# Minibinder designs against a gammaproteobacterial PP2C-family Ser/Thr phosphatase

Target sequence: MIELLNCGLFSYGKDDFKENQDSILPPLKIGNGYIFAIADGVGSYKGAKLASQIAINNLSKMVLDHDIDIDSIFSTIKDEILKISDENPDLYHSATTLTFCYVNNDNVHIGHIGDTRIYVKNKNKLIQLSKDHTVHQSLLDEKIYTKKELKNIKGKNKLTTAISRIVELQYQKLCYPVSELIENNGLLNLYIMSDGAHHFWEKRPRFSIETLKNPIRFASSLQRRINKNTSIDDYSLIAVTFLPKSQLA

Starting binder sequence: MEIEKREANQKFVESLLEKDDKGIKVSKEELEKAAEKEGLKAQIYKISDGKEFAVFTDKKGNIVFVIILK

This is the structural model for those sequences.
Amino acid sequence: MIELLNCGLFSYGKDDFKENQDSILPPLKIGNGYIFAIADGVGSYKGAKLASQIAINNLSKMVLDHDIDIDSIFSTIKDEILKISDENPDLYHSATTLTFCYVNNDNVHIGHIGDTRIYVKNKNKLIQLSKDHTVHQSLLDEKIYTKKELKNIKGKNKLTTAISRIVELQYQKLCYPVSELIENNGLLNLYIMSDGAHHFWEKRPRFSIETLKNPIRFASSLQRRINKNTSIDDYSLIAVTFLPKSQLA
Amino acid sequence: MEIEKREANQKFVESLLEKDDKGIKVSKEELEKAAEKEGLKAQIYKISDGKEFAVFTDKKGNIVFVIILK
């Protein structure tokens, strides 16, 4: 039905001294579409990787008989994280972000908790679809501070929620008609970036048209940019191009 | 050192791509062996409808790159 044309992807730990706590689901066919995701394990505790793996494993095993149920996905993942921490007190602080996208011919469905981001391409720009669950974003939404004033506030990048035992589960659900997100050539280009990746994208949110057209070249160019400027965190990217059947040229 | 190894791994995987980035220059059977010579693991996953991923990982489990084969 919908066709996956191309994918560029990487996932690296910050350095060789600690484990990469990001987990990734490359595009996987499910139901009448594809699902893909990044989960960023939170903190320095030994349960961060386990939590992000639980999130990705739940999505990878999902069977979709009807429409996607984003609420059920998040509650199931949280229940499993709670179960693991019940069985082992050392895992009490296990937490993860999750940003996933399910795309079929009709809709782009997004479930999002945390500060990983999902973008769509529009011409030579990437438009962010998700909102960060951070102190910074909360202060912007409340209009307490301007963007310029927030540059000087410490701790602004701290998460306000995650999938965990400790904080309340508060996630974003989005649904866009495919027709709203496709470009004039009929292609749908989507990007998920962990914060270690979008940090560097946002410093100079431009590549050549030739690079933006090709998810593999996008991934290569962004990976090269991050490595050249020294990573600040685990860094992961999924870049995908789809061709919806209803907008075929 | 670490930066140089990550750059070398990236260059190796890029060298396997056809000029138009549609596929790889080596057979699937040769891919795993070529990756092992570079200290990488290559695994092929079927996605659907004849499409496959090659996923390249390093010794620490980092995903260096993913290539669609068809």
């Amino acid at each position: 039905m919908i066709e996956l044309l191309n994918c560029g992807l990487f996932s690296y730990g910050k350095d060789d001294f600690k484990e990469n706590q990001d987990s990734i689901l490359p595009p996987l066919k499910i139901g009448n579409g594809y699902i893909f995701a990044i989960a960023d394990g939170v903190g320095s505790y030994k349960g961060a990787k386990l939590a992000s793996q639980i999130a990705i494993n739940n999505l990878s095993k999902m069977v979709l008989d009807h429409d996607i149920d984003i609420d059920s996905i998040f509650s199931t993942i949280k229940d499993e994280i709670l179960k693991i921490s019940d069985e082992n007190p050392d895992l009490y602080h296990s937490a993860t972000t999750l940003t996933f996208c399910y795309v079929n011919n009709d809709n782009v469905h997004i479930g999002h908790i945390g500060d990983t981001r999902i973008y769509v391409k529009n011409k030579n720009k990437l438009i962010q679809l998700s909102k960060d669950h951070t102190v910074h974003q909360s202060l912007l939404d409340e209009k307490i501070y301007t963007k310029k004033e927030l540059k000087n506030i410490k701790g602004k990048n701290k998460l306000t929620t995650a999938i965990s035992r400790i904080v309340e589960l508060q996630y974003q659900k989005l649904c866009y008609p495919v027709s709203e997100l496709i470009e004039n050539n009929g292609l749908l280009n989507l990007y998920i970036m962990s914060d270690g990746a979008h940090h560097f994208w946002e410093k100079r949110p431009r590549f050549s048209i030739e690079t933006l057209k090709n998810p593999i070249r996008f991934a290569s160019s962004l990976q090269r940019r991050i490595n050249k400027n020294t990573s600040i965190d685990d860094y992961s990217l999924i870049a995908v191009t789809f061709l919806p059947k209803s907008q075929l040229a | 050192m670490e930066i140089e190894k990550r750059e070398a791994n990236q260059k190796f995987v890029e060298s396997l791509l056809e000029k138009d980035d549609k596929g790889i220059k080596v057979s699937k059977e040769e891919l795993e062996k070529a990756a092992e010579k570079e200290g990488l693991k290559a695994q092929i996953y079927k996605i659907s409808d004849g499409k496959e991923f090659a996923v390249f990982t390093d010794k620490k489990g980092n995903i260096v790159f993913v290539i669609i084969l068809k």

All structures and outcomes below are computed predictions, and none has been measured.

## Design 1: position 64

On this prediction, changing V to L at position 64 would make binding much weaker than in the template, the best design so far and here the starting sequence. V64, in the binder's third strand, hydrogen-bonds through its backbone to target Q223. With leucine, the binder cannot be placed reliably. The longer side chain may crowd the site or suit the strand less well than β-branched valine.

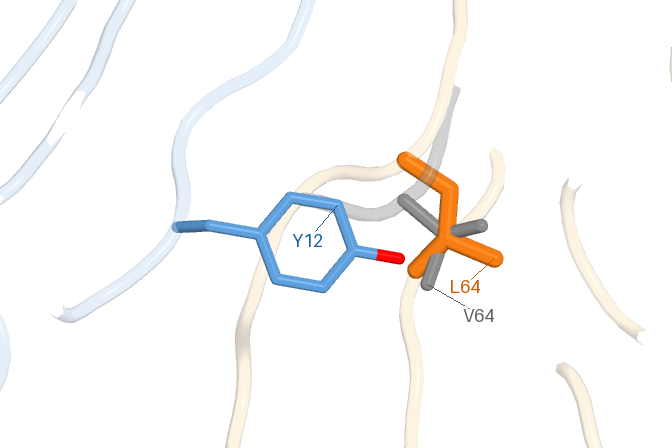
V to L at position 64 beside target Y12, with the old side chain gray, the new one orange and target residues blue. Here and below, any dashes link polar atoms that lie close in one sampled model; a bond that most other predictions lack is treated as absent in the text.

## Design 2: position 64

Changing V to Q at position 64 seems to diminish predicted affinity sharply, and again no dependable complex emerges. Glutamine retains the backbone that bonds to target Q223. Since polar and nonpolar replacements both fare badly, size or shape probably matters here.

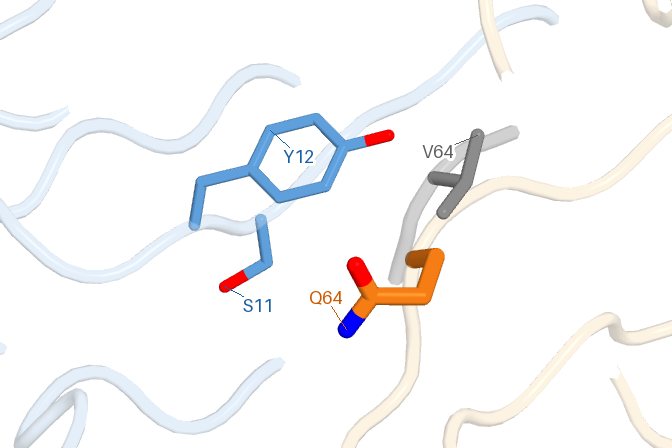
V to Q at position 64, with target S11 and Y12.

## Design 3: positions 2, 10 and 48

When E to Y at position 2, Q to S at position 10 and S to W at position 48 enter the binder, predicted affinity falls steeply. In the binder's first helix, E2 rests against target D15 and D16, while Q10 contacts target Q223 and bonds to the backbone of S220. Binder S48, in the first strand, meets target K29 and hydrogen-bonds to Y34. The variant's placement is uncertain. Serine may be too short or tryptophan too bulky, but the effects cannot be separated.

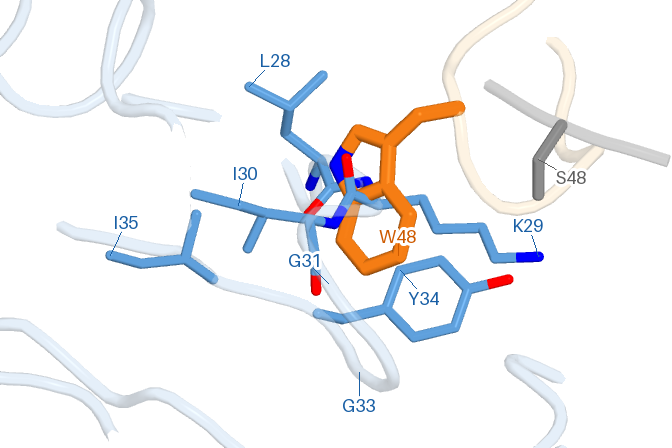
S to W at position 48, laid onto the earlier design's pose near target L28, K29 and Y34.

## Design 4: positions 6, 48 and 58

Versus the template, the design with R to Q at position 6, S to E at position 48 and D to N at position 58 is predicted to bind far worse. Binder R6 forms a salt bridge with target D16, lies against Y12, and hydrogen-bonds to Y235 and the G13 backbone. Binder S48 contacts target K29 and Y34, whereas binder D58 only grazes target Y12. No clear binding mode survives. Losing arginine's charge and reach is a plausible cause, though it is not tested alone.

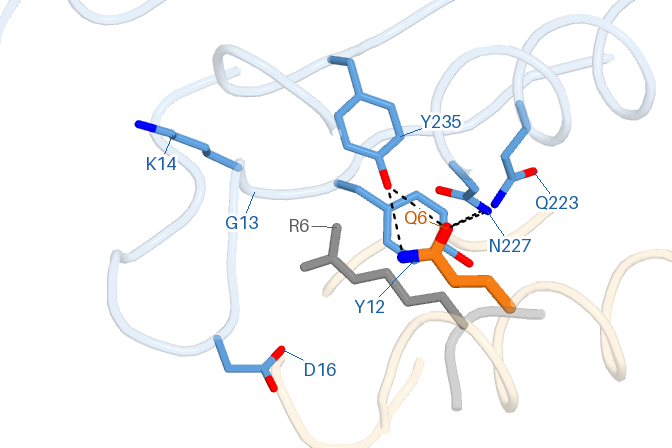
R to Q at position 6, with target Y12, G13, D16 and Y235.

## Design 5: position 68

Binding to the target under the change of I to L at position 68 is predicted to be improved. In the binder's third strand, I68 contacts target L4, N6 and C7, while L68 keeps only N6. The contacts do not explain the gain. This design becomes the template.

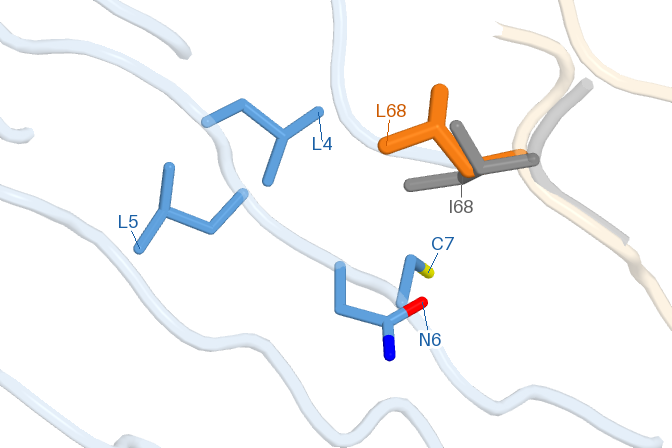
I to L at position 68, with target L4, L5, N6 and C7.

## Design 6: position 47

The thing to know about I to T at position 47 is that it greatly weakens the predicted interaction. Binder I47, in the first strand, makes a backbone-to-backbone hydrogen bond with target K29. Threonine is also β-branched, yet it leaves the complex poorly defined. Its hydroxyl may be unwelcome where a nonpolar side chain supports the pairing.

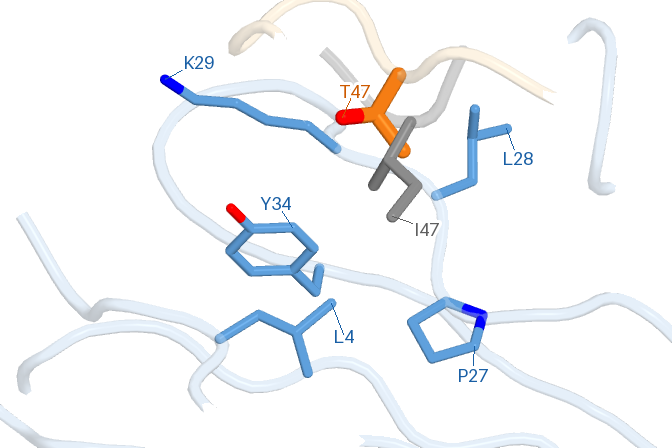
I to T at position 47, with target L4, P27, L28, K29 and Y34.

## Design 7: positions 48, 51 and 65

On this prediction, S to Y at position 48, K to R at position 51 and F to Y at position 65 would together make binding much weaker. Binder S48 sits against target K29, binder K51 bonds to the backbone of target L4, and binder F65 lies on the target helix at I216, A219 and S220. The variant has no trustworthy placement. All three side chains grow, so crowding is possible, but no single change can be blamed.

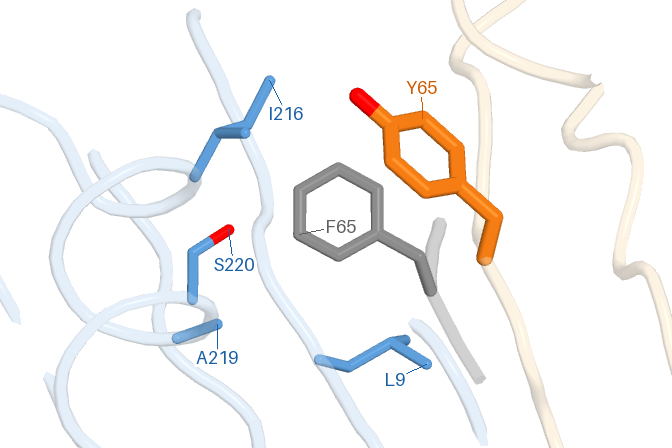
F to Y at position 65, with target L9, I216, A219 and S220.

## Design 8: position 10

Changing Q to K at position 10 seems to diminish predicted affinity greatly. Binder Q10 leans on target R224, whereas K10 finds no lasting partner and the binder shifts. The salt bridges from binder E14 and D21 to target R224 and R217 disappear, as does the contact of binder S48 with target K29. New contacts, from binder Y45 to target P26 and from binder K60 and G61 to target N20, evidently do not compensate. Repulsion between the lysine and target R224 is a likely reason.

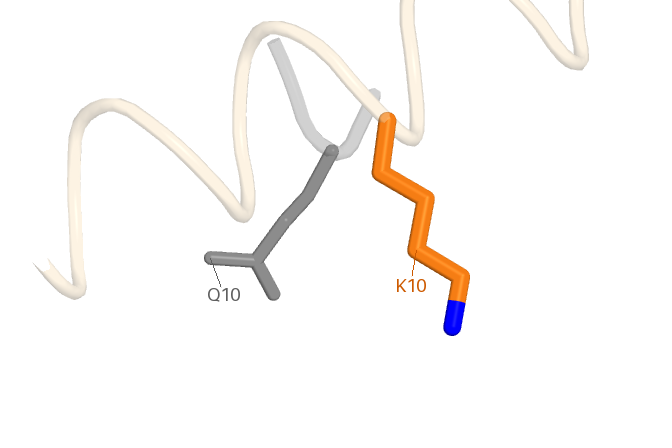
Q to K at position 10, with the old binder laid onto the new pose and no target residue near enough to draw.

## Design 9: positions 2, 53 and 63

With E to V at position 2, F to I at position 53 and I to P at position 63 in the binder, predicted affinity drops steeply. Binder E2 adjoins the like-charged target D16, and binder F53 covers target P26 and P27. Binder I63 lies along target L9, F10 and S11 and pairs with the S11 backbone. The variant cannot be positioned with confidence. Proline lacks an amide hydrogen and could break this strand pairing, although losing the aromatic ring at 53 may also contribute.

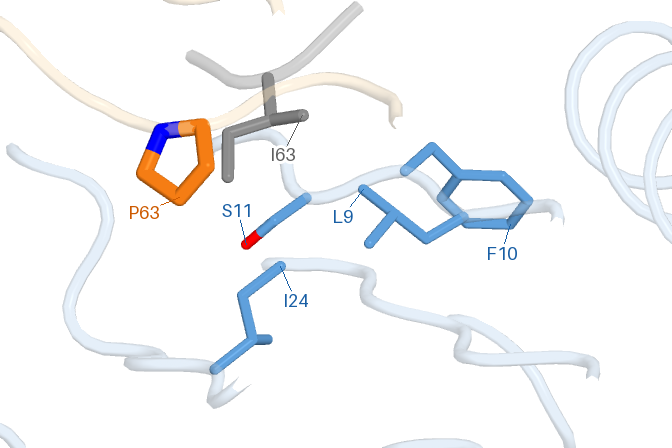
I to P at position 63, with target L9, F10, S11 and I24.

## Design 10: positions 2, 47 and 65

Versus the template, the design with E to F at position 2, I to N at position 47 and F to K at position 65 is expected to bind far worse. The original residues meet target D16, the K29 backbone and the helix around I216, respectively, and the variant yields no credible complex. Asparagine repeats the polar substitution seen in design 6, while lysine brings charge to a largely nonpolar patch. Either could be responsible.

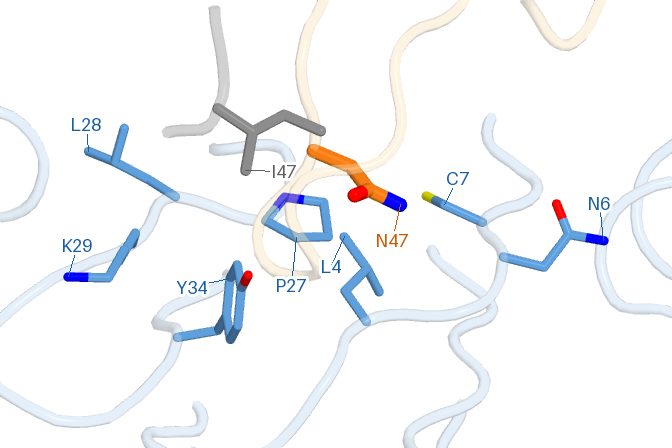
I to N at position 47, laid onto the earlier design's pose near target L4, P27, K29 and Y34.

## Design 11: position 64

Binding under the change of V to W at position 64 is predicted to be severely impaired. W64 presses against target Y12 and Q223, but valine's backbone hydrogen bond to Q223 is gone. All three larger replacements fare badly, which suggests that this position needs a compact side chain.

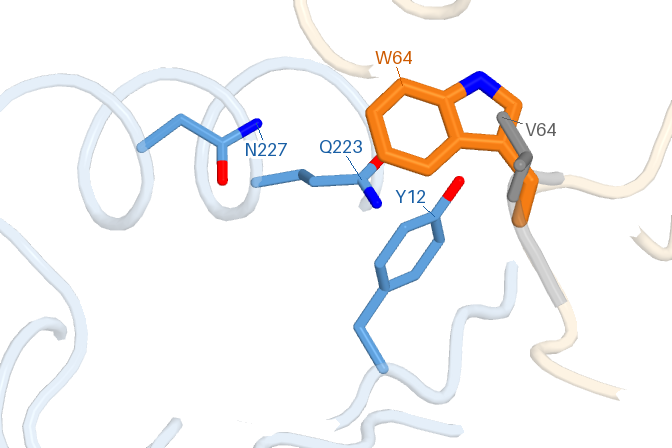
V to W at position 64, with target Y12, Q223 and N227.

## Design 12: position 21

The point about D to E at position 21 is that it strengthens the predicted interaction. Both acids form a salt bridge from the binder's first helix to target R217, and binder Y45 now also contacts target P26. The extra methylene may let the salt bridge form with less strain. The change is carried forward.

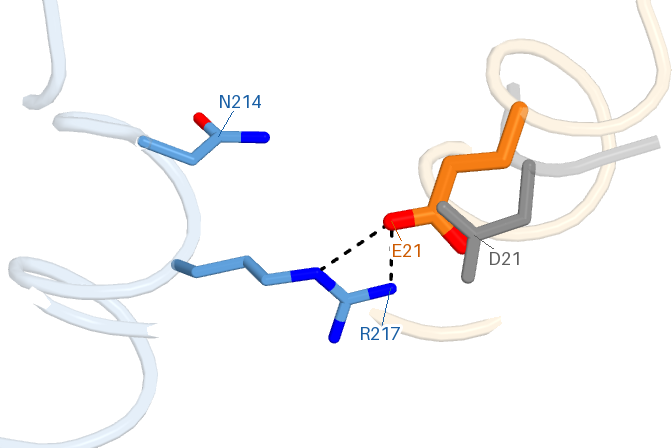
D to E at position 21, with target N214 and R217.

## Design 13: positions 14, 55 and 70

On this prediction, E to D at position 14, V to L at position 55 and K to R at position 70 would make binding stronger. Binder D14 keeps the salt bridge to target R224 and adds a hydrogen bond to S220. Binder L55 brushes target P26, which valine does not consistently reach, and neither residue at 70 holds a contact. Elsewhere, binder E21 gains a hydrogen bond to target N214, while binder Q10 loses touch with target Q223. The added polar bonds may help, but credit belongs to the group, and all three changes join the template.

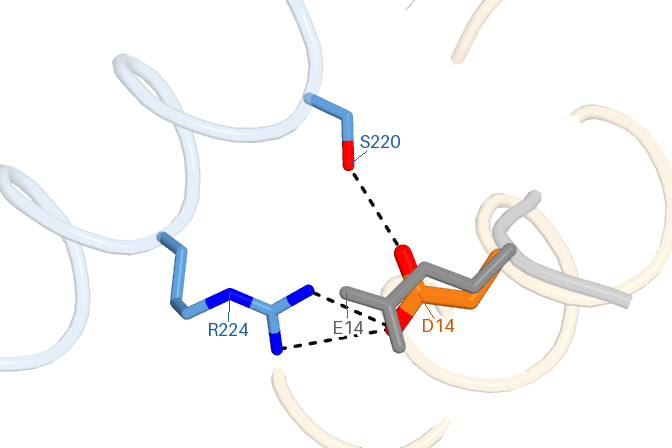
E to D at position 14, with target S220 and R224.

## Design 14: positions 2, 17 and 63

Changing E to P at position 2, L to E at position 17 and I to V at position 63 seems to diminish predicted affinity sharply. Binder E2 borders target D16, binder L17 rests on target I216 and R217, and binder I63 contacts target L9 and S11. The variant's position on the target is unresolved. A charge beside target I216 or a shorter side chain at 63 could each cost nonpolar contact.

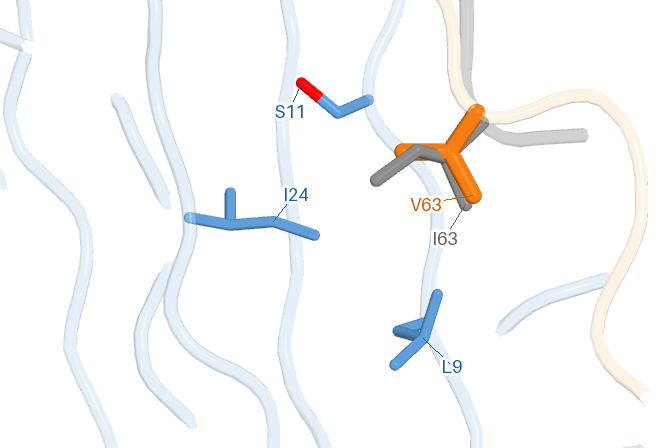
I to V at position 63, with target L9, S11 and I24.

## Design 15: positions 9, 63 and 65

When N to P at position 9, I to V at position 63 and F to H at position 65 go into the binder, predicted affinity falls markedly. Binder N9 hydrogen-bonds to target Y12, which P9 merely skims, and proline probably distorts the helix. Binder V63 keeps the pairing with target S11 but trades L9 for I24. Binder H65, like phenylalanine, contacts target I216. The bond from binder E21 to target N214 is also lost. No change is isolated as the cause.

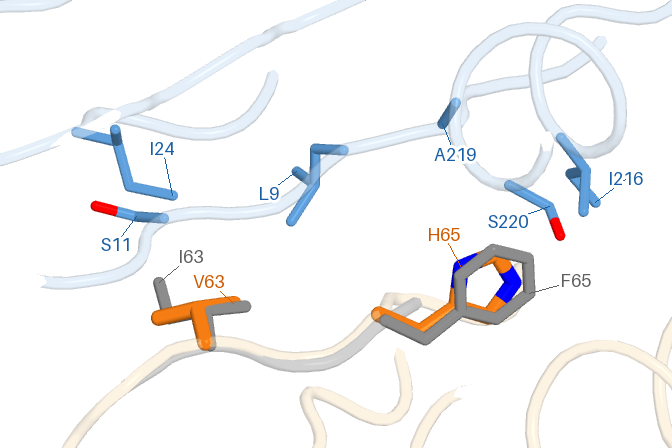
I to V at position 63 and F to H at position 65, with target L9, S11, I24 and I216.

## Design 16: position 60

Versus the template, the design with K to A at position 60 is predicted to bind about equally well. K60, in a binder loop, touches target D16 and hydrogen-bonds to its backbone. Alanine makes no persistent contact, so these interactions appear to contribute little. The template keeps K60.

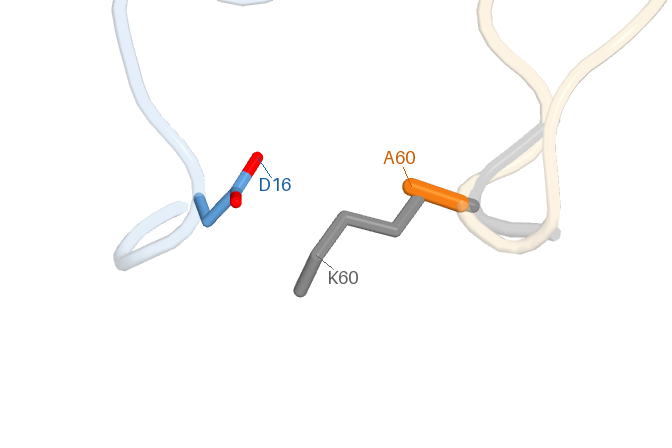
K to A at position 60, with target D16.

## Design 17: positions 17, 47 and 65

Binding under L to V at position 17, I to V at position 47 and F to T at position 65 is predicted to be improved. Binder V17 retains leucine's contacts with target I216 and R217. Binder V47 keeps the backbone bond to target K29 and the contact with Y34, but no longer reaches L4. Binder T65 gives up target I216 and lightly touches L9. Meanwhile, binder Q10 gains a hydrogen bond to the target R224 backbone, and binder D20 bonds to target N6 and meets I216. Three smaller side chains may let the helix settle closer, though their separate effects are unknown. All three are kept.

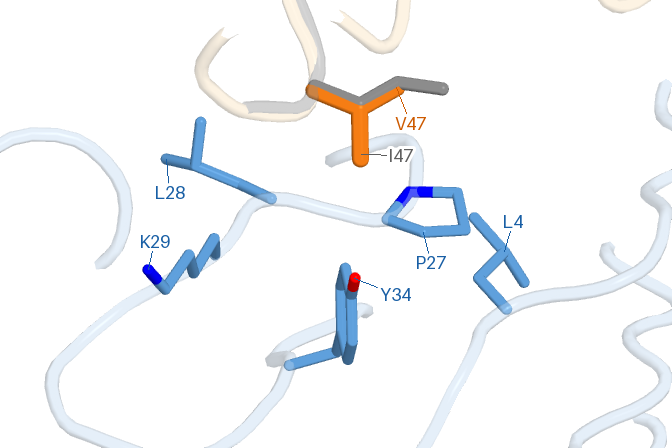
I to V at position 47, with target L4, P27, L28, K29 and Y34.

## Final design and what the predictions favor

Design 17 is the best overall. Its modelled interface is confident, and it is predicted to bind far better than the starting binder.

Final binder sequence: MEIEKREANQKFVDSLVEKDEKGIKVSKEELEKAAEKEGLKAQIYKVSDGKEFALFTDKKGNIVTVILLR

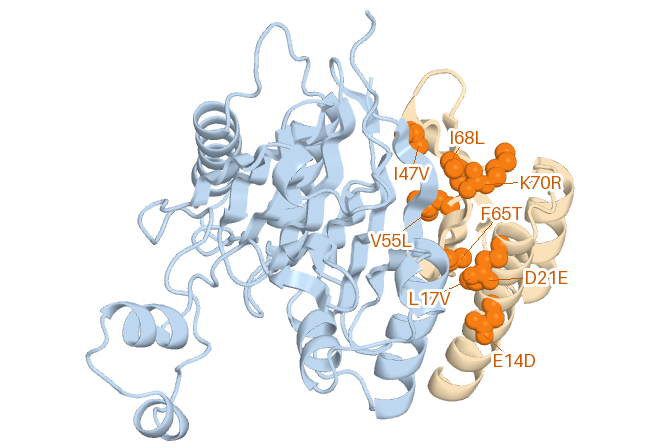
The final complex, with the target pale blue, the binder pale orange and side chains that differ from the start as orange spheres.

The predictions favor a binder that pairs its backbone with the target at two places, binder 63 with target S11 and binder 47 with target K29. Position 47 suits nonpolar isoleucine or valine, and even threonine is costly. Position 64 favors compact valine, with its backbone bonded to target Q223. Binder I63 against target L9 and F53 against target P27 supply nonpolar contact, although neither is varied alone.

Along the binder's first helix, the predictions favor charges that complement the target. Binder D14 faces target R224, binder E21 faces target R217, and binder R6 reaches target D16. Neutral Q10 and nonpolar V17 complete this face. Elsewhere, leucine is preferred to isoleucine at 68, the lysine at 60 is dispensable, and 65 need not be aromatic.

The clearest things to avoid are a larger residue at 64, a polar one at 47 and lysine at 10. Proline at 9 or 63, larger residues at 48 and loss of R6 are also suspect, but that evidence comes only from combined changes.